How does an antibody grip a surface where opposite charges sit side by side? The target here, a dinitrogenase iron-molybdenum cofactor biosynthesis domain-containing protein from a Bacteroidota bacterium, presents a helix studded with carboxylates and lysines, flanked by strands and loops that mix polar and oily groups. A side chain that suits one neighbor can easily offend the next.

Target sequence: MRIAFALNIDGEFEKTHFGDADKYCIYNYANGELNLLFEEVNQFKSMDEESVHGKKEKADQIIKFLEDKTVTVLVSRQFGENVRYIASLFIPVKVKEEVPEKVKAILIKHMRWLQDEIENHSERYNMFVMDRGILKQAVKKPRV

Starting antibody Fv: VH: QVQLVQSGAEVKKPGSSVKVSCKASGYSVSIYNVHWVRQAPGQGLEWIGYIRNTNFGPEYNQKFKDKATITADESTNTAYMELSSLRSEDTAVYYCARLSKRDSYWGQGTLVTVSS VL: DIQMTQSPSTLSASVGDRVTITCSASSSVSLLHWYQQKPGKAPKLLIYTIKKLASGVPARFSGSGSGTEFTLTISSLQPDDFATYYCHQLFDTPFTFGQGTKVEVK

Here is the predicted structure of the unmutated complex.
Amino acid sequence: MRIAFALNIDGEFEKTHFGDADKYCIYNYANGELNLLFEEVNQFKSMDEESVHGKKEKADQIIKFLEDKTVTVLVSRQFGENVRYIASLFIPVKVKEEVPEKVKAILIKHMRWLQDEIENHSERYNMFVMDRGILKQAVKKPRV
Amino acid sequence: QVQLVQSGAEVKKPGSSVKVSCKASGYSVSIYNVHWVRQAPGQGLEWIGYIRNTNFGPEYNQKFKDKATITADESTNTAYMELSSLRSEDTAVYYCARLSKRDSYWGQGTLVTVSS
Amino acid sequence: DIQMTQSPSTLSASVGDRVTITCSASSSVSLLHWYQQKPGKAPKLLIYTIKKLASGVPARFSGSGSGTEFTLTISSLQPDDFATYYCHQLFDTPFTFGQGTKVEVK
Repeated sequence: MRIAFALNIDGEFEKTHFGDADKYCIYNYANGELNLLFEEVNQFKSMDEESVHGKKEKADQIIKFLEDKTVTVLVSRQFGENVRYIASLFIPVKVKEEVPEKVKAILIKHMRWLQDEIENHSERYNMFVMDRGILKQAVKKPRV
Repeated sequence: QVQLVQSGAEVKKPGSSVKVSCKASGYSVSIYNVHWVRQAPGQGLEWIGYIRNTNFGPEYNQKFKDKATITADESTNTAYMELSSLRSEDTAVYYCARLSKRDSYWGQGTLVTVSS
Repeated sequence: DIQMTQSPSTLSASVGDRVTITCSASSSVSLLHWYQQKPGKAPKLLIYTIKKLASGVPARFSGSGSGTEFTLTISSLQPDDFATYYCHQLFDTPFTFGQGTKVEVK
């Protein structure tokens, strides 16, 4: 199972949405551990987001890129307007203040929940939210 | 949209080498993958290896690591696979492909025939 | 390396039959795909990620399974479905294929 962390250049989670990350660190789960497979620069970070069409194109390119790396789980502080589309393709994991090493430990401890989500989801994956632990949430329709 | 066009069929003698090209369009090999898959006559599909993008070296199935050399050229958006020290059992159709979690795009295949 | 073993190797069937093909992995995989291949053509993706239909694939095709055991089912075989089917794991390198299952007319 491959898990992508949306990080800034300093190795902290990007403060805005996953598409603004400087890089994606892709981990593989095996033998009870999350091991870094590789790190990919976000070549799409500077794409034009001035229009609704431009925002969708940027998200689509990043999504296709992550799918090319066979990513199943996407970890970010925010997912932006595309969260429902992302949840149809990846298990979204929302982080708050947690540093990457803390998030890895929590994900390892709850890996069976992620595996169950892959096997048992309907149209979209549920979101997992970090807040002093981990919570499963349904991805809601946009309020506006 | 995404298209992979391979070089034409080759007839080679034992002990020689061959280089198969795979020109990509609709995506950049500097970002996205190219896989190589072979199929001997009447046989199944075998994964040879891939290049994840041009920023990284290739990865191989151990079976083919001393047979195949996979490269890619960003400037021409073309992947290559070179087969060395050809033997009759290397006779097969060789495919290039872009494979992802929910999509696959395949070249038309290149028949390499090794005969004396 | 993750070994993929398909059963059966060959299957004779008639139009309208329910066809079931199995694939066994030597260790757990979460990314398993099914391909259809006809003579002289490249493989065509049918099922991705165990059970999801690829674009344009008829609903008579379905996938199921988890862990190490996976199944492709054709609910009512059509004339266009006589082909060879492969399972493929895209989970860990080397990205291995099953040996194939030929579905042929009875």

HC and LC mark the antibody's heavy and light chains, each numbered sequentially, and residues without a chain label belong to the target. All structures and outcomes here come from computational predictions of the interface, not from measurements.

At the start, the HC loops gather around the helix bearing Glu67, Asp68 and Lys69, with CDR-H2 reaching the strand that holds Phe38 and Glu40. The LC rests against Met1, Thr70 and Glu119.

With HC p.Phe56Trp and LC p.Lys52Met in place, the binder appears to match the starting design. In CDR-H2, HC Phe56 lies against Glu40, whereas the larger indole spreads along Leu36 to Glu39. In CDR-L2, LC Lys52 only grazes Ser88 and His121, and methionine finds no lasting partner. Covering more of the strand brings no net gain in this pairing, and neither substitution is kept.

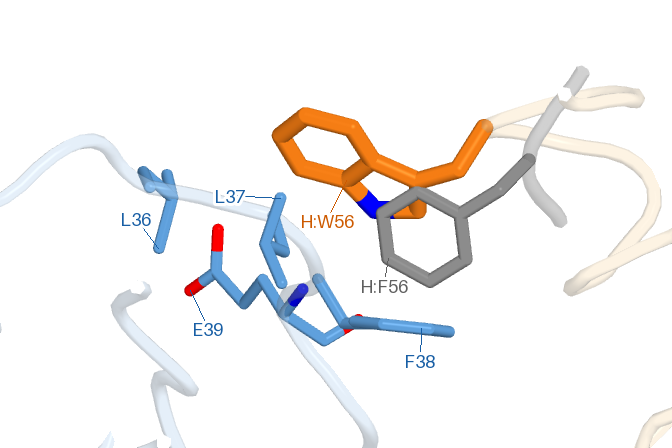
HC p.Phe56Trp beside Leu36 to Glu39, with the old binder overlaid on the new pose, the old side chain in gray, the new one in orange and target residues in blue. Each close-up shows one of several predicted models, with close polar atoms joined by dashes; the discussion ignores those that don't recur across predictions.

Predicted affinity for the HC p.Thr54Ser variant stays about the same. Neither residue makes steady contact from this CDR-H2 position, so the missing methyl group probably has little to lose. Threonine stays.

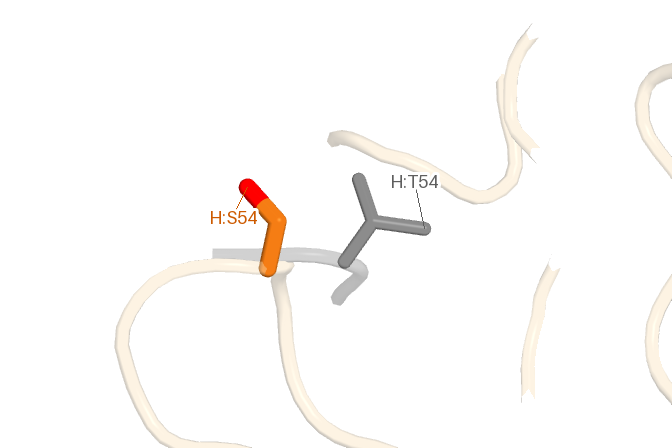
HC p.Thr54Ser, with the old binder overlaid on the new pose and no target residue near enough to draw.

The HC p.Arg52Tyr variant is predicted to bind far less strongly than the starting design. HC Arg52, in CDR-H2, lies against Phe38, and with tyrosine the complex has no reliable pose. A rigid ring may be a poor substitute for a flexible, positively charged chain that can settle against an aromatic face.

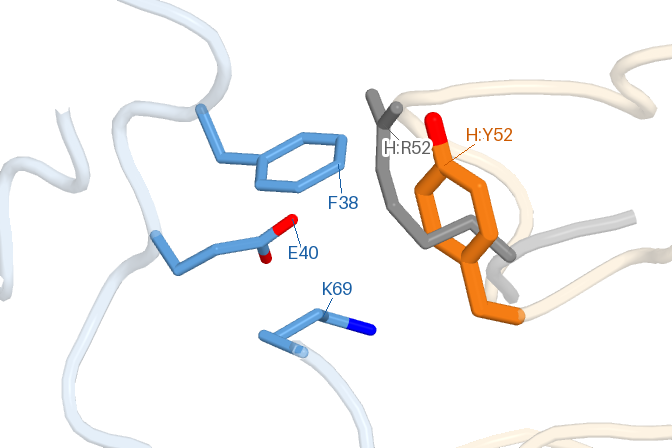
HC p.Arg52Tyr with Phe38, Glu40 and Lys69.

Were the binder to take on HC p.Asn33Tyr, the expected result would be a loss of binding. This CDR-H1 residue keeps its backbone hydrogen bond to Asp68, but its side chain shifts from Asp68 to Lys69. LC Lys52 picks up contact with His121, while HC Asn53 loses its hydrogen bond to Glu40. The ring seems to unsettle the neighboring loop.

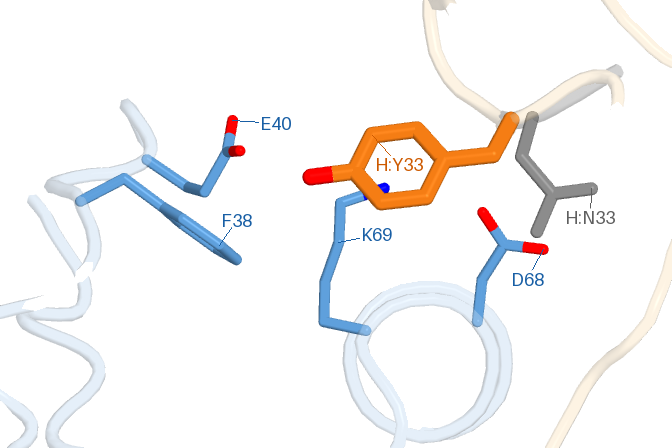
HC p.Asn33Tyr with Phe38, Glu40, Asp68 and Lys69.

With HC p.Tyr32Ser and HC p.Arg98Leu in place, the binder appears to fall far short of the starting design. HC Tyr32 hydrogen-bonds to Gln61 and covers Phe65 and Asp68, while HC Arg98, in CDR-H3, forms a salt bridge with that same aspartate. The variant has no dependable pose. Losing the ring, the charge or both could be responsible.

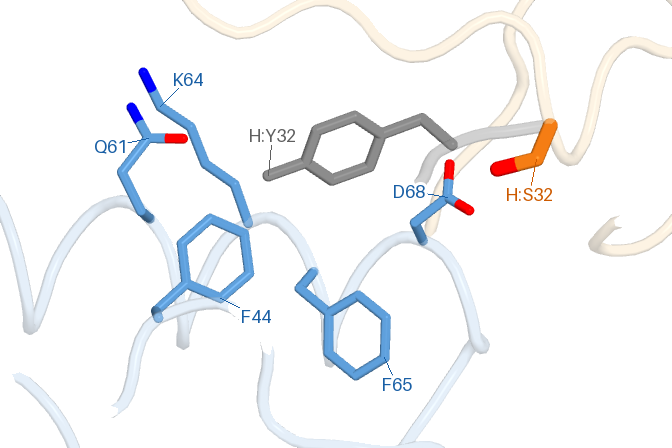
HC p.Tyr32Ser near Gln61, Phe65 and Asp68, with the variant overlaid on the earlier pose.

Predicted affinity for the variant combining HC p.Arg52Glu and HC p.Lys101His drops steeply, and its placement is uncertain. The first substitution reverses the charge beside Phe38, close to acidic Glu40. The second replaces a CDR-H3 lysine that lies along Glu67, shares a backbone hydrogen bond with it, and reaches the backbones of Val71 and Leu89. Charge repulsion is plausible, but the two effects cannot be separated.

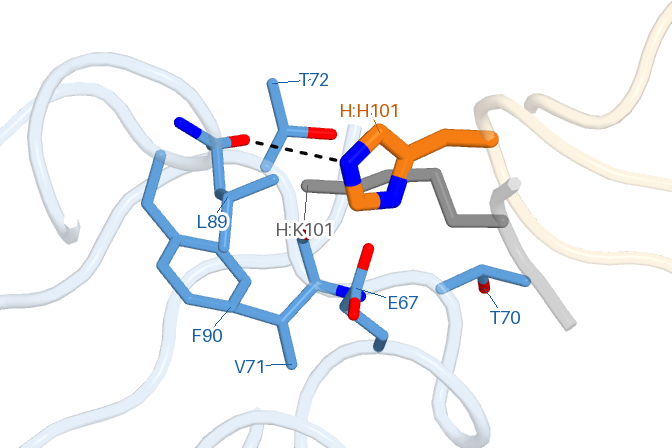
HC p.Lys101His with Glu67, Thr70, Val71 and Leu89.

The HC p.Asn33Arg variant is modelled to bind much less strongly than the starting design. Arginine might look like a natural partner for Asp68, yet no convincing pose emerges. Asparagine's hydrogen bond uses its backbone, and arginine adds length and positive charge near Arg2 and Lys69. Together with the tyrosine result, this suggests limited room.

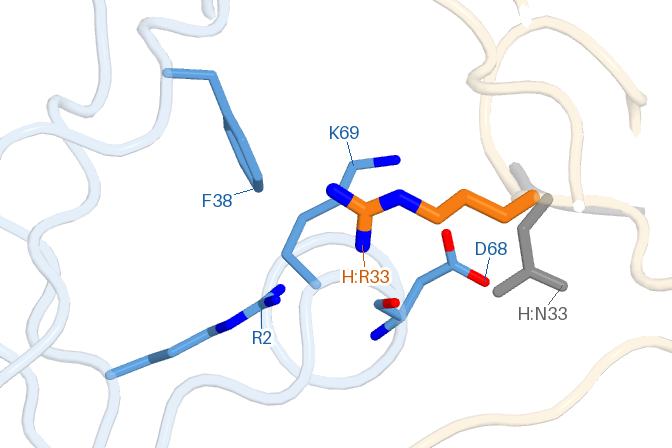
HC p.Asn33Arg near Arg2, Phe38, Asp68 and Lys69, with the variant overlaid on the earlier pose.

Were the binder to take on HC p.Ser30Thr and HC p.Gly57Ser, the predicted result would be improved binding. HC Ser30, in CDR-H1, merely brushes Gln43, whereas threonine forms a backbone hydrogen bond to it. HC position 57 makes no steady contact either way, but elsewhere in CDR-H2, HC Asn53 gains a hydrogen bond to Lys69 and HC Thr54 gains one to Glu40. Both new residues restrict the backbone more than their predecessors, so either may help shape the loops. The pair carries forward as the best design so far.

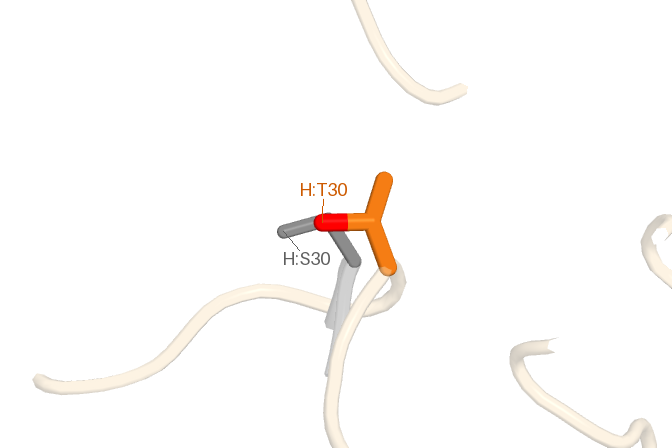
HC p.Ser30Thr, with no target residue near enough to draw.

With HC p.Lys101Ile in place, the binder appears to outbind the best design so far. Isoleucine gives up the lysine's hydrogen bonds and nestles against Glu67 and Thr70. HC Ser100 eases off Asp68, and HC Arg102 loses a hydrogen bond to Tyr85. In exchange, LC Leu31 meets Thr72, LC Lys51 hydrogen-bonds to the Glu119 backbone, and LC Lys52 to Tyr125. A compact hydrophobic residue may be cheaper to bury than lysine, and may let the LC settle closer. It is kept.

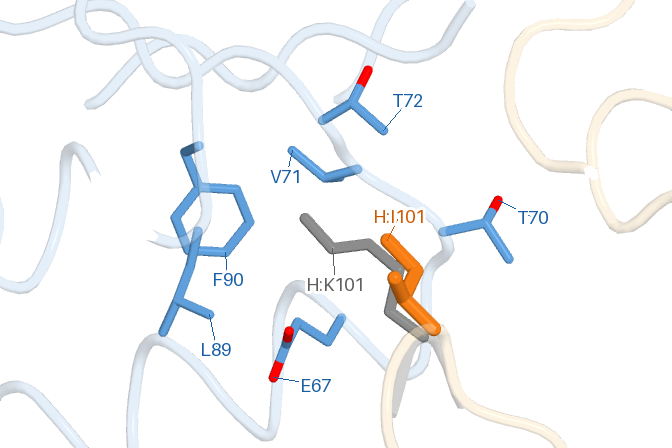
HC p.Lys101Ile with Glu67, Thr70, Thr72 and Leu89.

Predicted affinity for the HC p.Ser100His variant goes down. In CDR-H3, serine only skims Glu67 and Asp68, while histidine presses against both and Lys64. HC Tyr32 also gains contact with Phe65, and HC Arg102 adds hydrogen bonds to Glu67 and Tyr85. These gains do not explain the decline, though shielding charged groups from water may carry a cost.

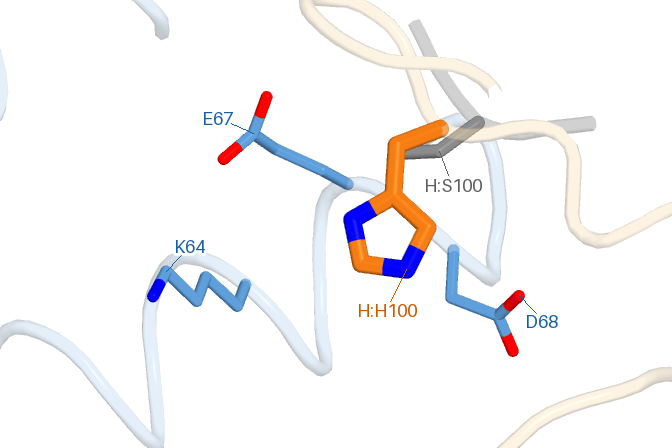
HC p.Ser100His with Lys64, Glu67 and Asp68.

The HC p.Asn53Ile variant is computed to bind far less strongly than the best design so far. Asparagine's amide can both donate and accept hydrogen bonds, which suits it to bridging Glu40 and Lys69. Isoleucine can do neither and leans on Phe65 instead. HC Arg102 regains Tyr85, but the hydrogen bonds from HC Thr30 to Gln43 and LC Lys51 to Glu119 disappear. The polar bridge seems to help position the whole antibody.

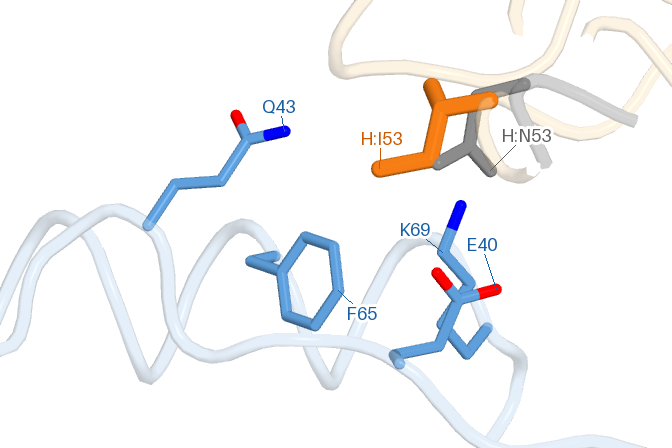
HC p.Asn53Ile with Glu40, Gln43, Phe65 and Lys69.

Were the binder to take on HC p.Thr54Arg and LC p.Phe95His, a large loss of binding would be expected. HC Thr54 now hydrogen-bonds to Glu40, while LC Phe95, in CDR-L3, has only glancing contact with Arg2 and Thr70. The variant cannot be placed with confidence. Losing the threonine's bond is a plausible cause, though the LC substitution may contribute.

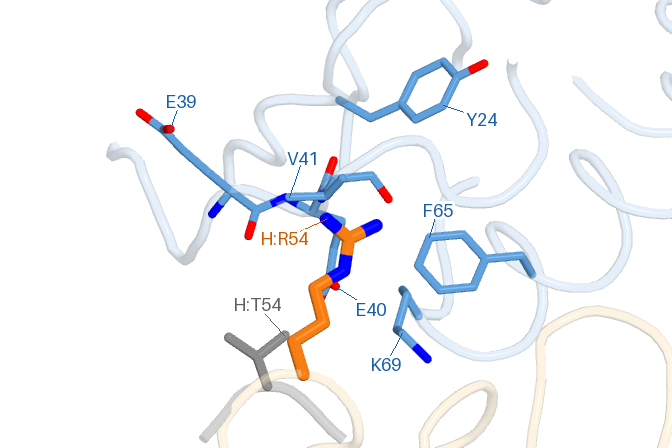
HC p.Thr54Arg near Glu39, Glu40 and Lys69, with the variant overlaid on the earlier pose.

With HC p.Thr30Val in place, the binder appears to underperform the best design so far. Valine has nearly threonine's shape, yet the backbone hydrogen bond to Gln43 fades to a passing touch. The hydroxyl may help hold the loop in position. Since serine also lacked this bond in the starting design, branching and hydroxyl may work together.

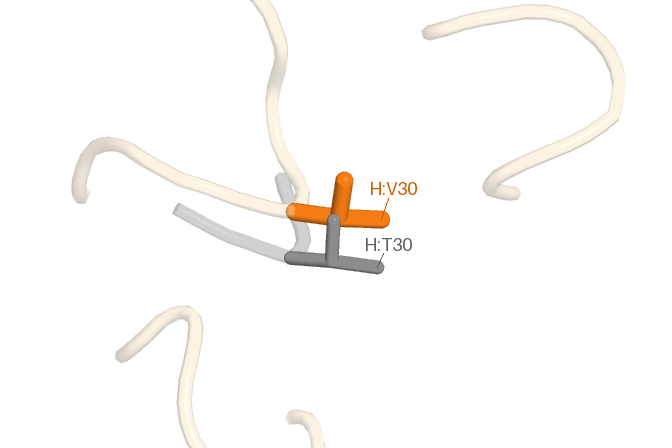
HC p.Thr30Val, with no target residue near enough to draw.

Predicted affinity for the HC p.Tyr32Phe variant is essentially unchanged. By now the tyrosine rests on Asp68 without its earlier bond to Gln61. Phenylalanine covers Lys64, Phe65 and Asp68, and HC Asn33 adds a hydrogen bond to Asp68. The hydroxyl looks dispensable, but removing it offers no clear advantage, so tyrosine stays.

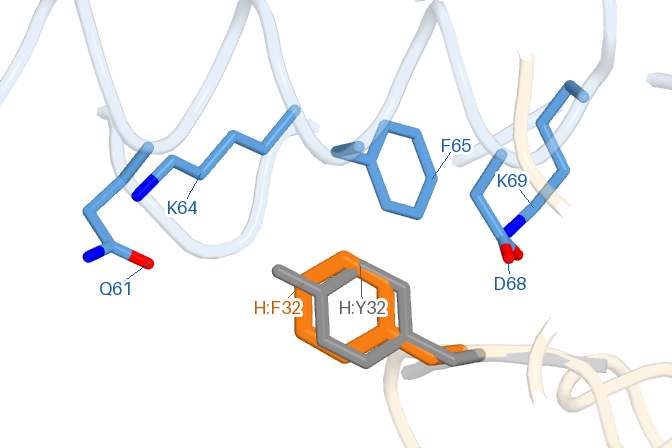
HC p.Tyr32Phe with Lys64, Phe65 and Asp68.

The variant pairing HC p.Thr54Arg with LC p.Lys52Ser is predicted to bind much less strongly than the best design so far. It replaces both the threonine bonded to Glu40 and the lysine that touches Ser122 and bonds to Tyr125, and no reliable pose results. Arginine at HC position 54 has now fared badly with two different partners, making it the likelier cause, though it is never tested alone.

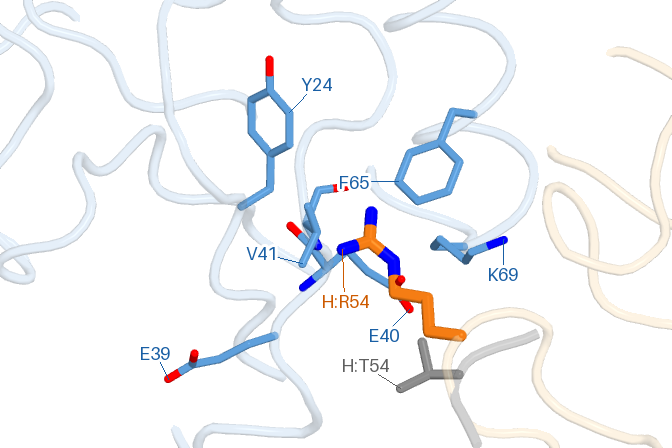
HC p.Thr54Arg near Glu40, Val41 and Lys69, with the variant overlaid on the earlier pose.

Were the binder to take on HC p.Thr54Lys and HC p.Arg102His, predicted binding would fall sharply. Lysine finds no steady partner, even with Glu40 nearby. In CDR-H3, histidine still lies against Glu67 and Leu89 but trades arginine's salt bridge to Glu67 for a hydrogen bond. HC Tyr32 gains contacts along the helix, while HC Thr30 loses its bond to Gln43 and LC Lys52 its bond to Tyr125. Either substitution could be costly.

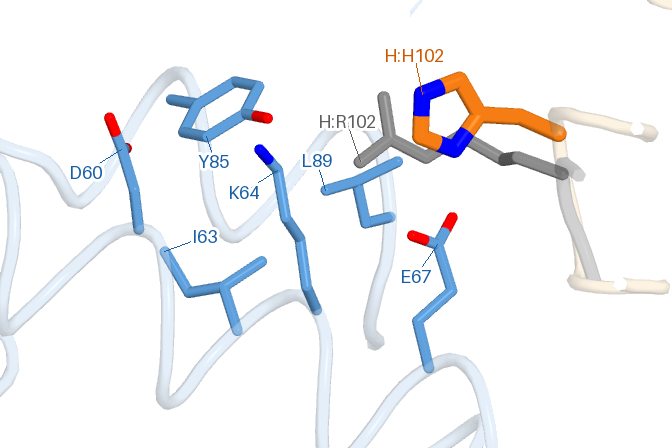
HC p.Arg102His with Glu67, Tyr85 and Leu89.

With LC p.Lys52Asp in place, the binder appears to match the best design so far. Aspartate gives up the lysine's contacts with Ser122 and Tyr125 and hydrogen-bonds to His121 instead. This target loop seems to offer partners for either charge, and lysine is retained.

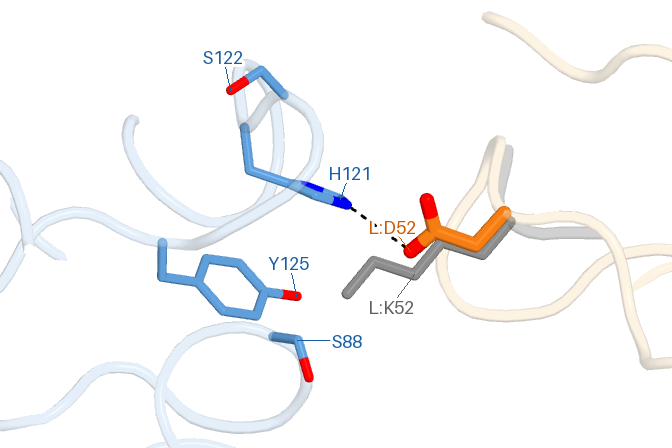
LC p.Lys52Asp with Ser88, His121, Ser122 and Tyr125.

The best design overall carries HC p.Ser30Thr, HC p.Gly57Ser and HC p.Lys101Ile. It has a confidently modelled interface and is predicted to bind far better than the starting antibody.

Final design: VH: QVQLVQSGAEVKKPGSSVKVSCKASGYSVTIYNVHWVRQAPGQGLEWIGYIRNTNFSPEYNQKFKDKATITADESTNTAYMELSSLRSEDTAVYYCARLSIRDSYWGQGTLVTVSS VL: DIQMTQSPSTLSASVGDRVTITCSASSSVSLLHWYQQKPGKAPKLLIYTIKKLASGVPARFSGSGSGTEFTLTISSLQPDDFATYYCHQLFDTPFTFGQGTKVEVK

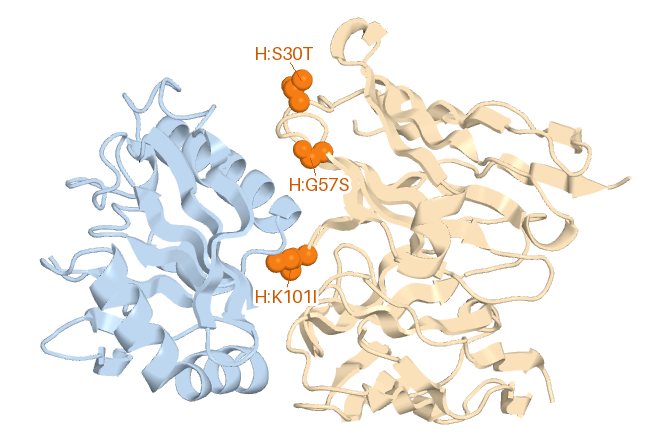
The final complex, with the target in pale blue, the binder in pale orange and side chains that differ from the start as orange spheres.

The predictions favor a binder that meets the central helix with a mix of charge and close packing. HC Arg98 and HC Arg102 pair with Asp68 and Glu67 and look worth preserving, although neither is changed alone. Isoleucine is preferred at HC position 101, against Glu67 and Thr70, and either tyrosine or phenylalanine serves at HC position 32. HC Ile31 adds packing on Phe65 and a backbone bond to Lys69.

Around Glu40, Gln43 and Lys69, the predictions favor compact polar residues: HC Thr30, HC Asn53 and HC Thr54, alongside the HC Ser57 that arrived with HC Thr30. Phe38 is better served by HC Arg52 than by tyrosine. The LC extends the interface over Thr70, Thr72 and the stretch from Ile118 to Tyr125, where LC position 52 tolerates even a charge reversal.

The changes to avoid are added bulk at HC positions 33 and 100, hydrophobic replacements at HC positions 30 and 53, and probably long basic side chains at HC position 54. On this surface, neither a nearby opposite charge nor extra contact is enough to improve predicted binding.